Engineer: The site on this DUF7572 domain-containing protein is mostly loops, where aromatic and aliphatic side chains sit among acidic groups and exposed backbone. A binder has to cover the greasy parts without stranding the polar ones. We start from a 79-residue helical minibinder.

Target: MTMRVQQVDVDMSGWCPVTRLYRTEDGEHIAVTVHDYMTANGSVAAFPATAEGFAVDLTPLWSTADAVTHEAALAMHGYILED

Starting binder: SRVARMLAGPEPLTAEELLQFIEDYKHMSPAERREARRAAMRRIRRLERMLAAAGGIDESLIAQLANMYNLASHFRELD

The predicted pose of the binder on its target:
């Protein structure tokens, strides 16, 4: 199944992890964190989130080893990034 | 302050608590804001050490750290 998401403009820049907030077409939010802390391979995890970008569950909806970008991880899990 | 004490505690913070911290921060004196920012930074450093000790692969710690970076960003915007 394909789910459309739109990136929400929240500045979460800083050290690591790099997190972006997305709003799904059904009005929910996910926070997608790309992090390569302590490893060369990187990893990506997605968390259910509030509209303000806070994870509401510390257990991810999904995670992916070896993804290097937010866009690649989203595509791997059935999301279409819209703008 | 209550915000600084909760930030100093060991328990994971809920999204509701973090949102309340943002609201509380709006009404803090400069001295109280400094205390809260310092506590938030100490918690970030603790979480980074815990994540490093876990080899960088603890998803709960990653979520907690991401939430703290987000909280710090909200504090910075209010300053």

Analyst: Both the structures and the binding outcomes here are computed estimates, with no measurement behind them. Binder helix 4 makes most of the contacts, while helix 2 helps surround target F54. Each variant is built on the running best and compared with it.

Engineer: What does N70S do, in binder helix 4?

Analyst: The prediction is essentially unchanged, so N70 stays. Asparagine hydrogen-bonds to the backbone of target E52 and G53. Serine keeps only the G53 bond but still rests against target M12 and F54, and binder H74 picks up a contact with target E52. The lost bond appears dispensable in this setting.

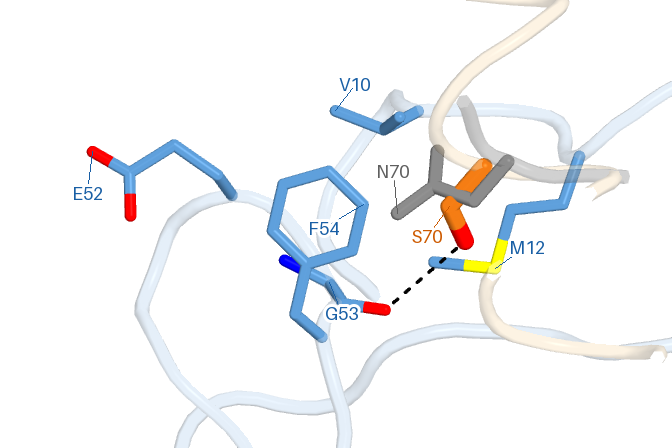
Binder N70S, with the old side chain gray, the new one orange, and target V10, M12, E52, G53 and F54 blue. Here and below, any dashes link polar atoms that lie close in one sampled model; only those that persist from model to model count as bonds in the text.

Engineer: And E59D with A63L, in the same helix?

Analyst: The pair is strongly disfavored by the calculation and is dropped. Binder E59 touches target P60 and hydrogen-bonds to target S63, while binder A63 fits against target F47 and L58. The variant cannot be placed reliably. Leucine may overcrowd the alanine's space, but either substitution could be responsible.

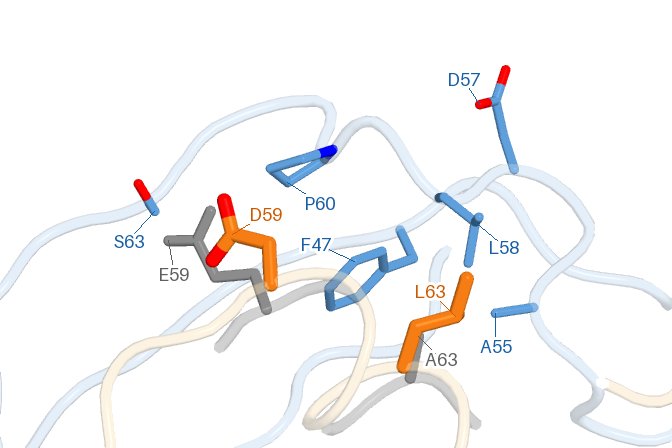
Binder E59D and A63L with target F47, A55, D57, L58, P60 and S63.

Engineer: How about L19Q, in helix 2?

Analyst: It comes out level, and leucine stays. Leucine lies against target E52 and F54. Glutamine keeps the F54 contact and trades E52 for target T50, with which it forms a hydrogen bond. A flexible polar side chain can apparently serve here too.

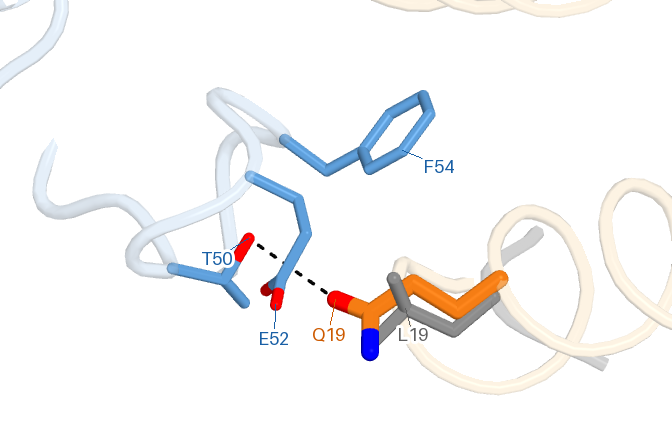
Binder L19Q with target T50, E52 and F54.

Engineer: What happens with H74I, in helix 4?

Analyst: There is no appreciable predicted change, so it is not kept. Isoleucine leans on target F54 as histidine does. Elsewhere, binder P12 leaves target L58, and binder E77 comes near the similarly charged target D11. A greasier residue brings no evident net benefit.

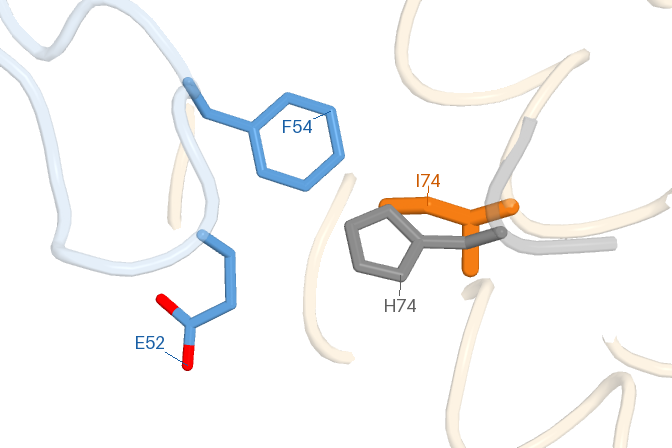
Binder H74I with target E52 and F54.

Engineer: What about E48T in helix 3, together with E59R?

Analyst: That is a predicted loss, and both are discarded. Binder position 48 has no stable target contact either way. Arginine keeps the glutamate's contact with target P60 and its bond to target S63, adding a bond to target S43, while binder P12 loses target L58. An extra hydrogen bond does not guarantee a gain, and the blame cannot be divided.

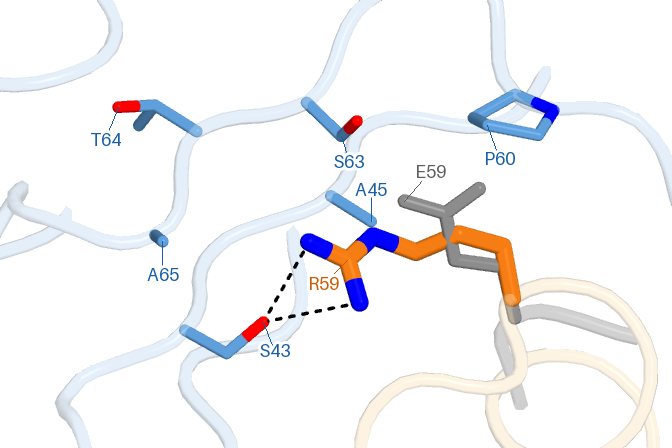
Binder E59R with target S43, A45, P60, S63, T64 and A65.

Engineer: And S60V, in helix 4?

Analyst: The calculation disfavors it, so serine remains. Serine only grazes target L58. Valine presses against it, while binder P12 loses its own contact there. The new packing may come at the expense of the old.

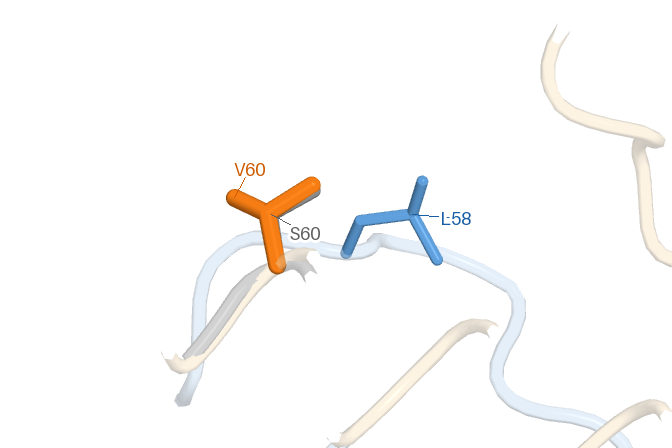
Binder S60V with target L58.

Engineer: What does H74K give?

Analyst: A predicted gain, and it becomes the running best. The histidine's contact with target F54 gives way to a hydrogen bond from lysine to the backbone of target E52. Since isoleucine changes little here, the benefit plausibly comes from a long, positively charged donor reaching an acidic loop.

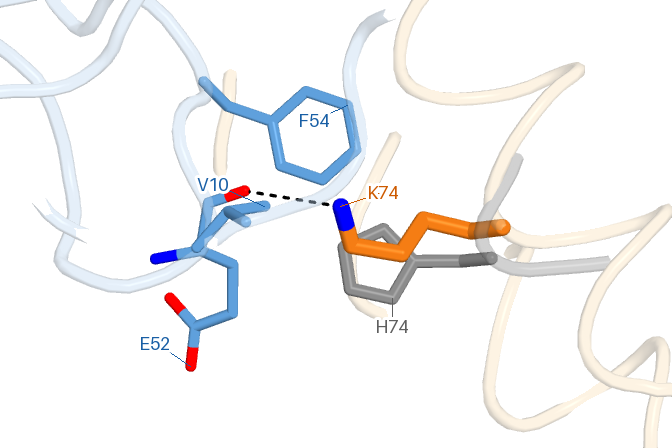
Binder H74K with target V10, E52 and F54.

Engineer: With K74 in place, how do A63Q and Y69F fare?

Analyst: They bring a large predicted loss and are dropped. Glutamine keeps the alanine's contacts with target F47 and L58, reaches target A55 and bonds to target T33. Phenylalanine still covers target W15, C16 and P17 but lacks the tyrosine's bond to the C16 backbone. Binder P12 also loses target L58. Crowding at binder position 63 is plausible, though not isolated.

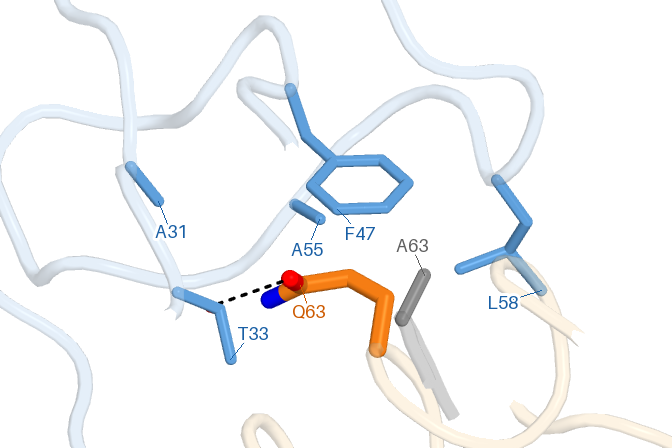
Binder A63Q with target A31, T33, F47, A55 and L58.

Engineer: And I62S with N70W, both in helix 4?

Analyst: The calculation strongly disfavors them, so neither is kept. Isoleucine touches target T33 and H35, whereas serine bonds to H35 and gives up T33. Tryptophan spreads onto target V10, T19 and L21 but loses the asparagine's bond to the target E52 backbone. Lost hydrophobic packing, excess bulk or both could explain it.

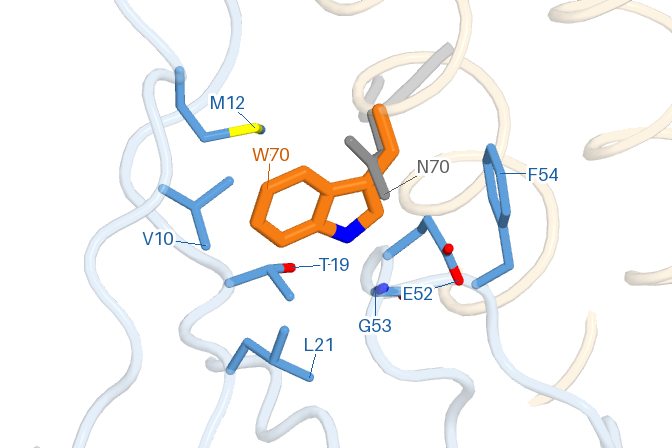
Binder N70W with target V10, M12, T19, L21, E52, G53 and F54.

Engineer: What about G55N, in the loop before helix 4, with N67M in that helix?

Analyst: The predicted loss is large, and the running best stands. Binder position 55 only brushes the target before and after. Methionine keeps the asparagine's contacts with target F54 and A55 but loses its hydrogen bond to the A55 backbone. Binder A15 shifts from target V56 to F54, and binder L71 loses F54. This pair alone cannot show which substitution matters.

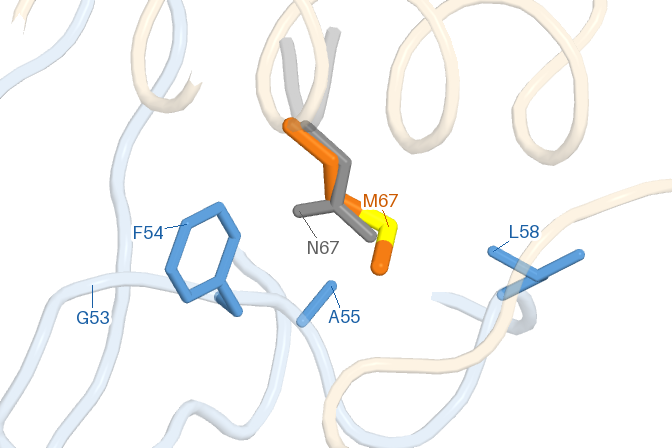
Binder N67M with target G53, F54, A55 and L58.

Engineer: How does I22F do, in helix 2?

Analyst: It is about even, and isoleucine stays. Isoleucine touches target F54, while phenylalanine finds no lasting contact. Binder K74 now settles against target E52 and F54, which may compensate.

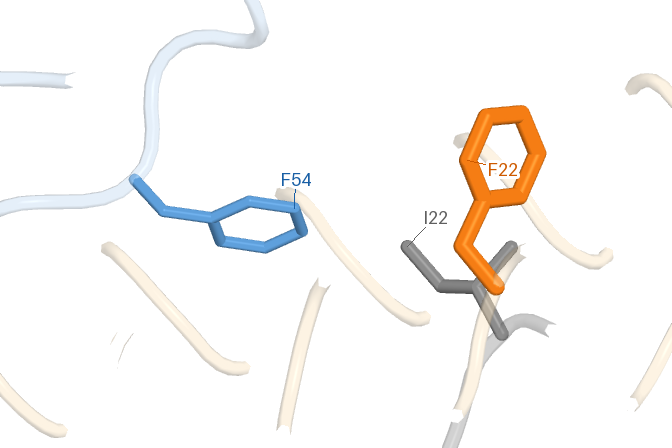
Binder I22F with target F54.

Engineer: And A15L, in the same helix?

Analyst: It is heavily disfavored by the calculation and set aside. Alanine sits against target V56. With leucine there is no dependable model of the complex, so a clash in a tight space is only an inference.

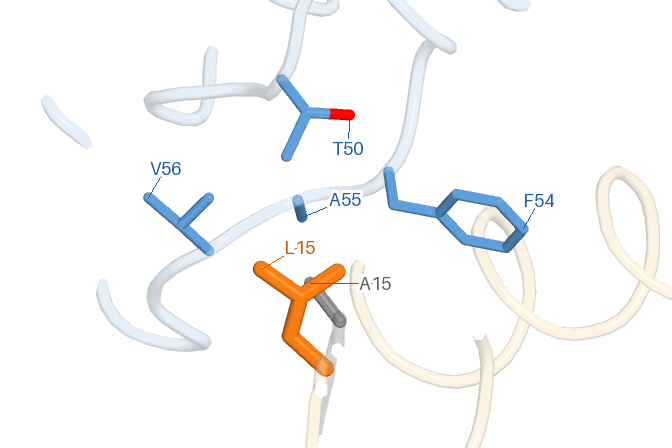
Binder A15L with target T50, F54, A55 and V56.

Engineer: What does N67M do alone?

Analyst: It gives a large predicted loss, so N67 stays. Contact with target F54 and A55 survives, and binder A15 gains F54, but the bond to the target A55 backbone disappears again. This substitution is damaging without G55N. It probably covers a polar backbone group while denying it a partner.

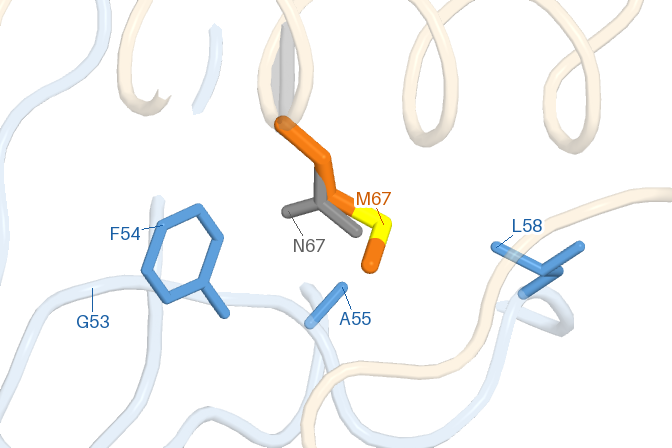
Binder N67M with target G53, F54, A55 and L58.

Engineer: How about Y69G with E77K, in helix 4?

Analyst: The pair is favored by the calculation, and both join K74 in the running best. Glycine gives up the tyrosine's packing on target W15, C16 and P17 and its backbone bond, only skimming W15. Binder I44 now reaches that tryptophan, and binder K74 lies against target E52 and F54. Removing the ring may let the surfaces settle together. Binder position 77 has no steady contact, though lysine may suit the acidic target at a distance. Neither substitution can take sole credit.

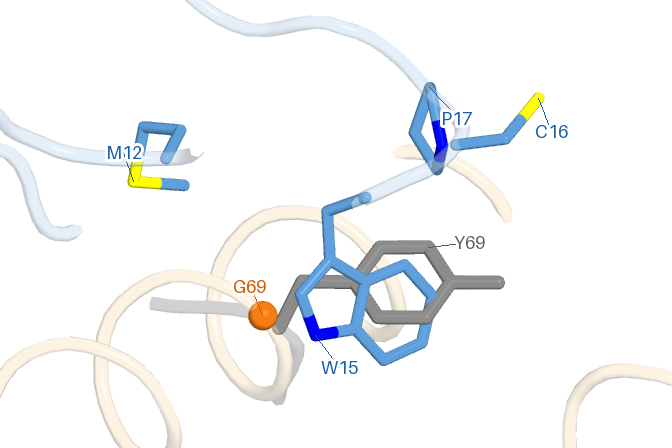
Binder Y69G with target M12, W15, C16 and P17.

Engineer: And L71Y, also in helix 4?

Analyst: The prediction hardly moves, and leucine is retained. Both side chains rest on target F54, and binder A15 gains a contact there too. An aromatic ring seems tolerated without adding anything.

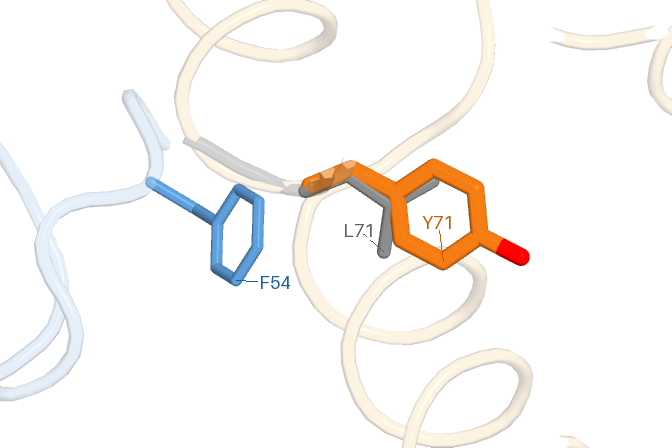
Binder L71Y with target F54.

Engineer: What comes of L51I in helix 3, with G69M?

Analyst: It is a predicted tie, so neither carries forward. Isoleucine touches target Y37 just as leucine does. Methionine only grazes target S13 and C16, and binder I44 loses target W15. This suggests that neither glycine nor the I44 contact is essential.

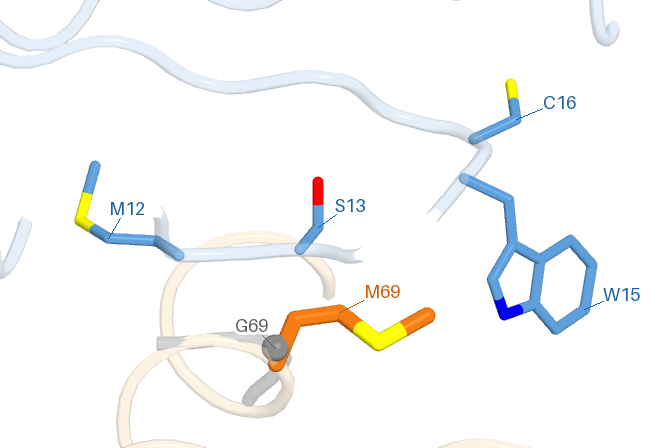
Binder G69M with target M12, S13, W15 and C16.

Engineer: What about E59T?

Analyst: The calculation favors it, making it the running best. Threonine keeps the contact with target P60 and gives up the glutamate's hydrogen bond to target S63. A short, neutral side chain may be cheaper to bury against an acidic protein, though the contacts alone do not explain the gain.

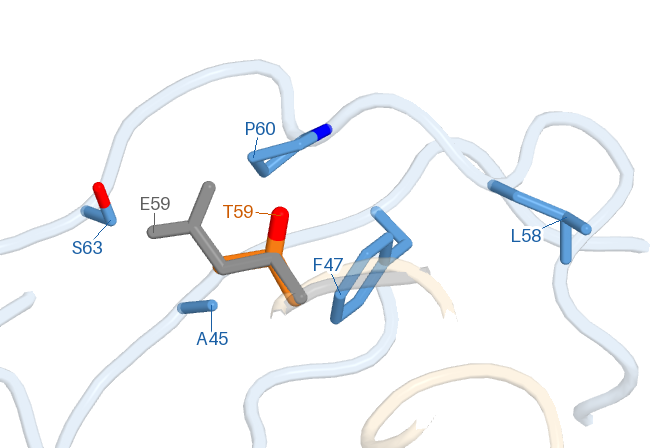
Binder E59T with target A45, F47, L58, P60 and S63.

Engineer: And L19Y, in helix 2?

Analyst: A large predicted loss follows, so leucine remains. Tyrosine keeps target E52 but loses target F54, and binder S73 switches its hydrogen bond from target W15 to the target D11 backbone. The tolerated glutamine keeps F54, so the rigid ring may simply fit this spot poorly.

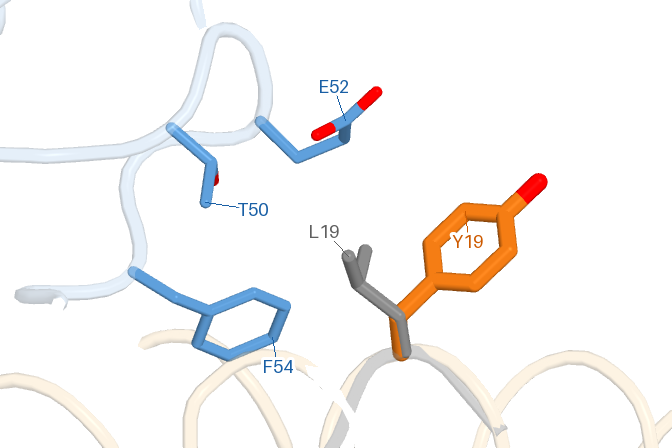
Binder L19Y with target T50, E52 and F54.

Engineer: What does A15M do?

Analyst: It is disfavored by the calculation, and alanine stays. Methionine keeps target V56 and adds target T50, but binder I62 loses target P17. Extra bulk here may shift the binder, with flexible methionine perhaps easier to accommodate than branched leucine.

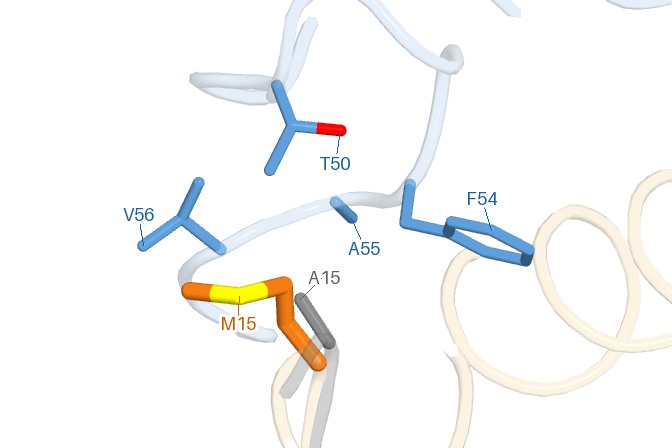
Binder A15M with target T50, F54, A55 and V56.

Engineer: Which design comes out best overall?

Analyst: The one carrying E59T, Y69G, H74K and E77K. It shows a large predicted gain over the start, and its interface is modelled with confidence.

Final binder: SRVARMLAGPEPLTAEELLQFIEDYKHMSPAERREARRAAMRRIRRLERMLAAAGGIDTSLIAQLANMGNLASKFRKLD

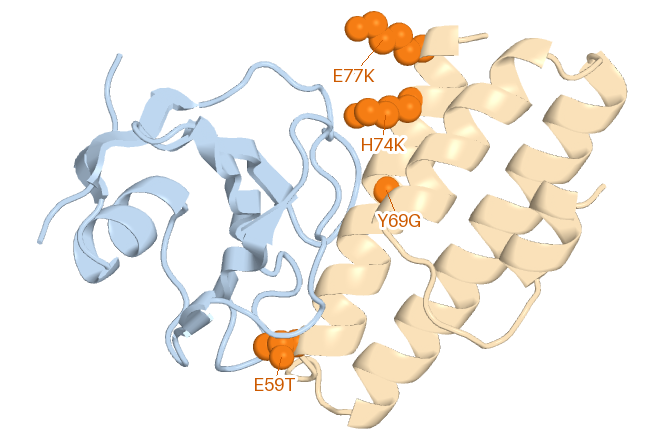
The final complex, with the target pale blue, the binder pale orange, and side chains that differ from the start as orange spheres.

Engineer: So what does this target want from a binder?

Analyst: The predictions favor hydrophobic cover around target F54, combined with hydrogen bonds to the neighboring backbone. Binder L18, L19, I22 and L71 supply the cover. Binder N67 is the clearest requirement, pairing its amide with the target A55 backbone. Lysine is favored at binder position 74, where it reaches target E52, and position 70 accepts asparagine or serine.

Elsewhere on the binder, the predictions favor alanine at 15 against target V56 and threonine at 59 against target P60. Paired substitutions suggest, less firmly, keeping position 63 small and 62 hydrophobic, and replacing the tyrosine at 69 while placing lysine at 77. They argue against bulk at 15, tyrosine at 19, valine at 60 and methionine at 67, and possibly tryptophan at 70. On this surface, added contacts often accompany a predicted loss, so close fit and well-placed backbone partners appear to matter more.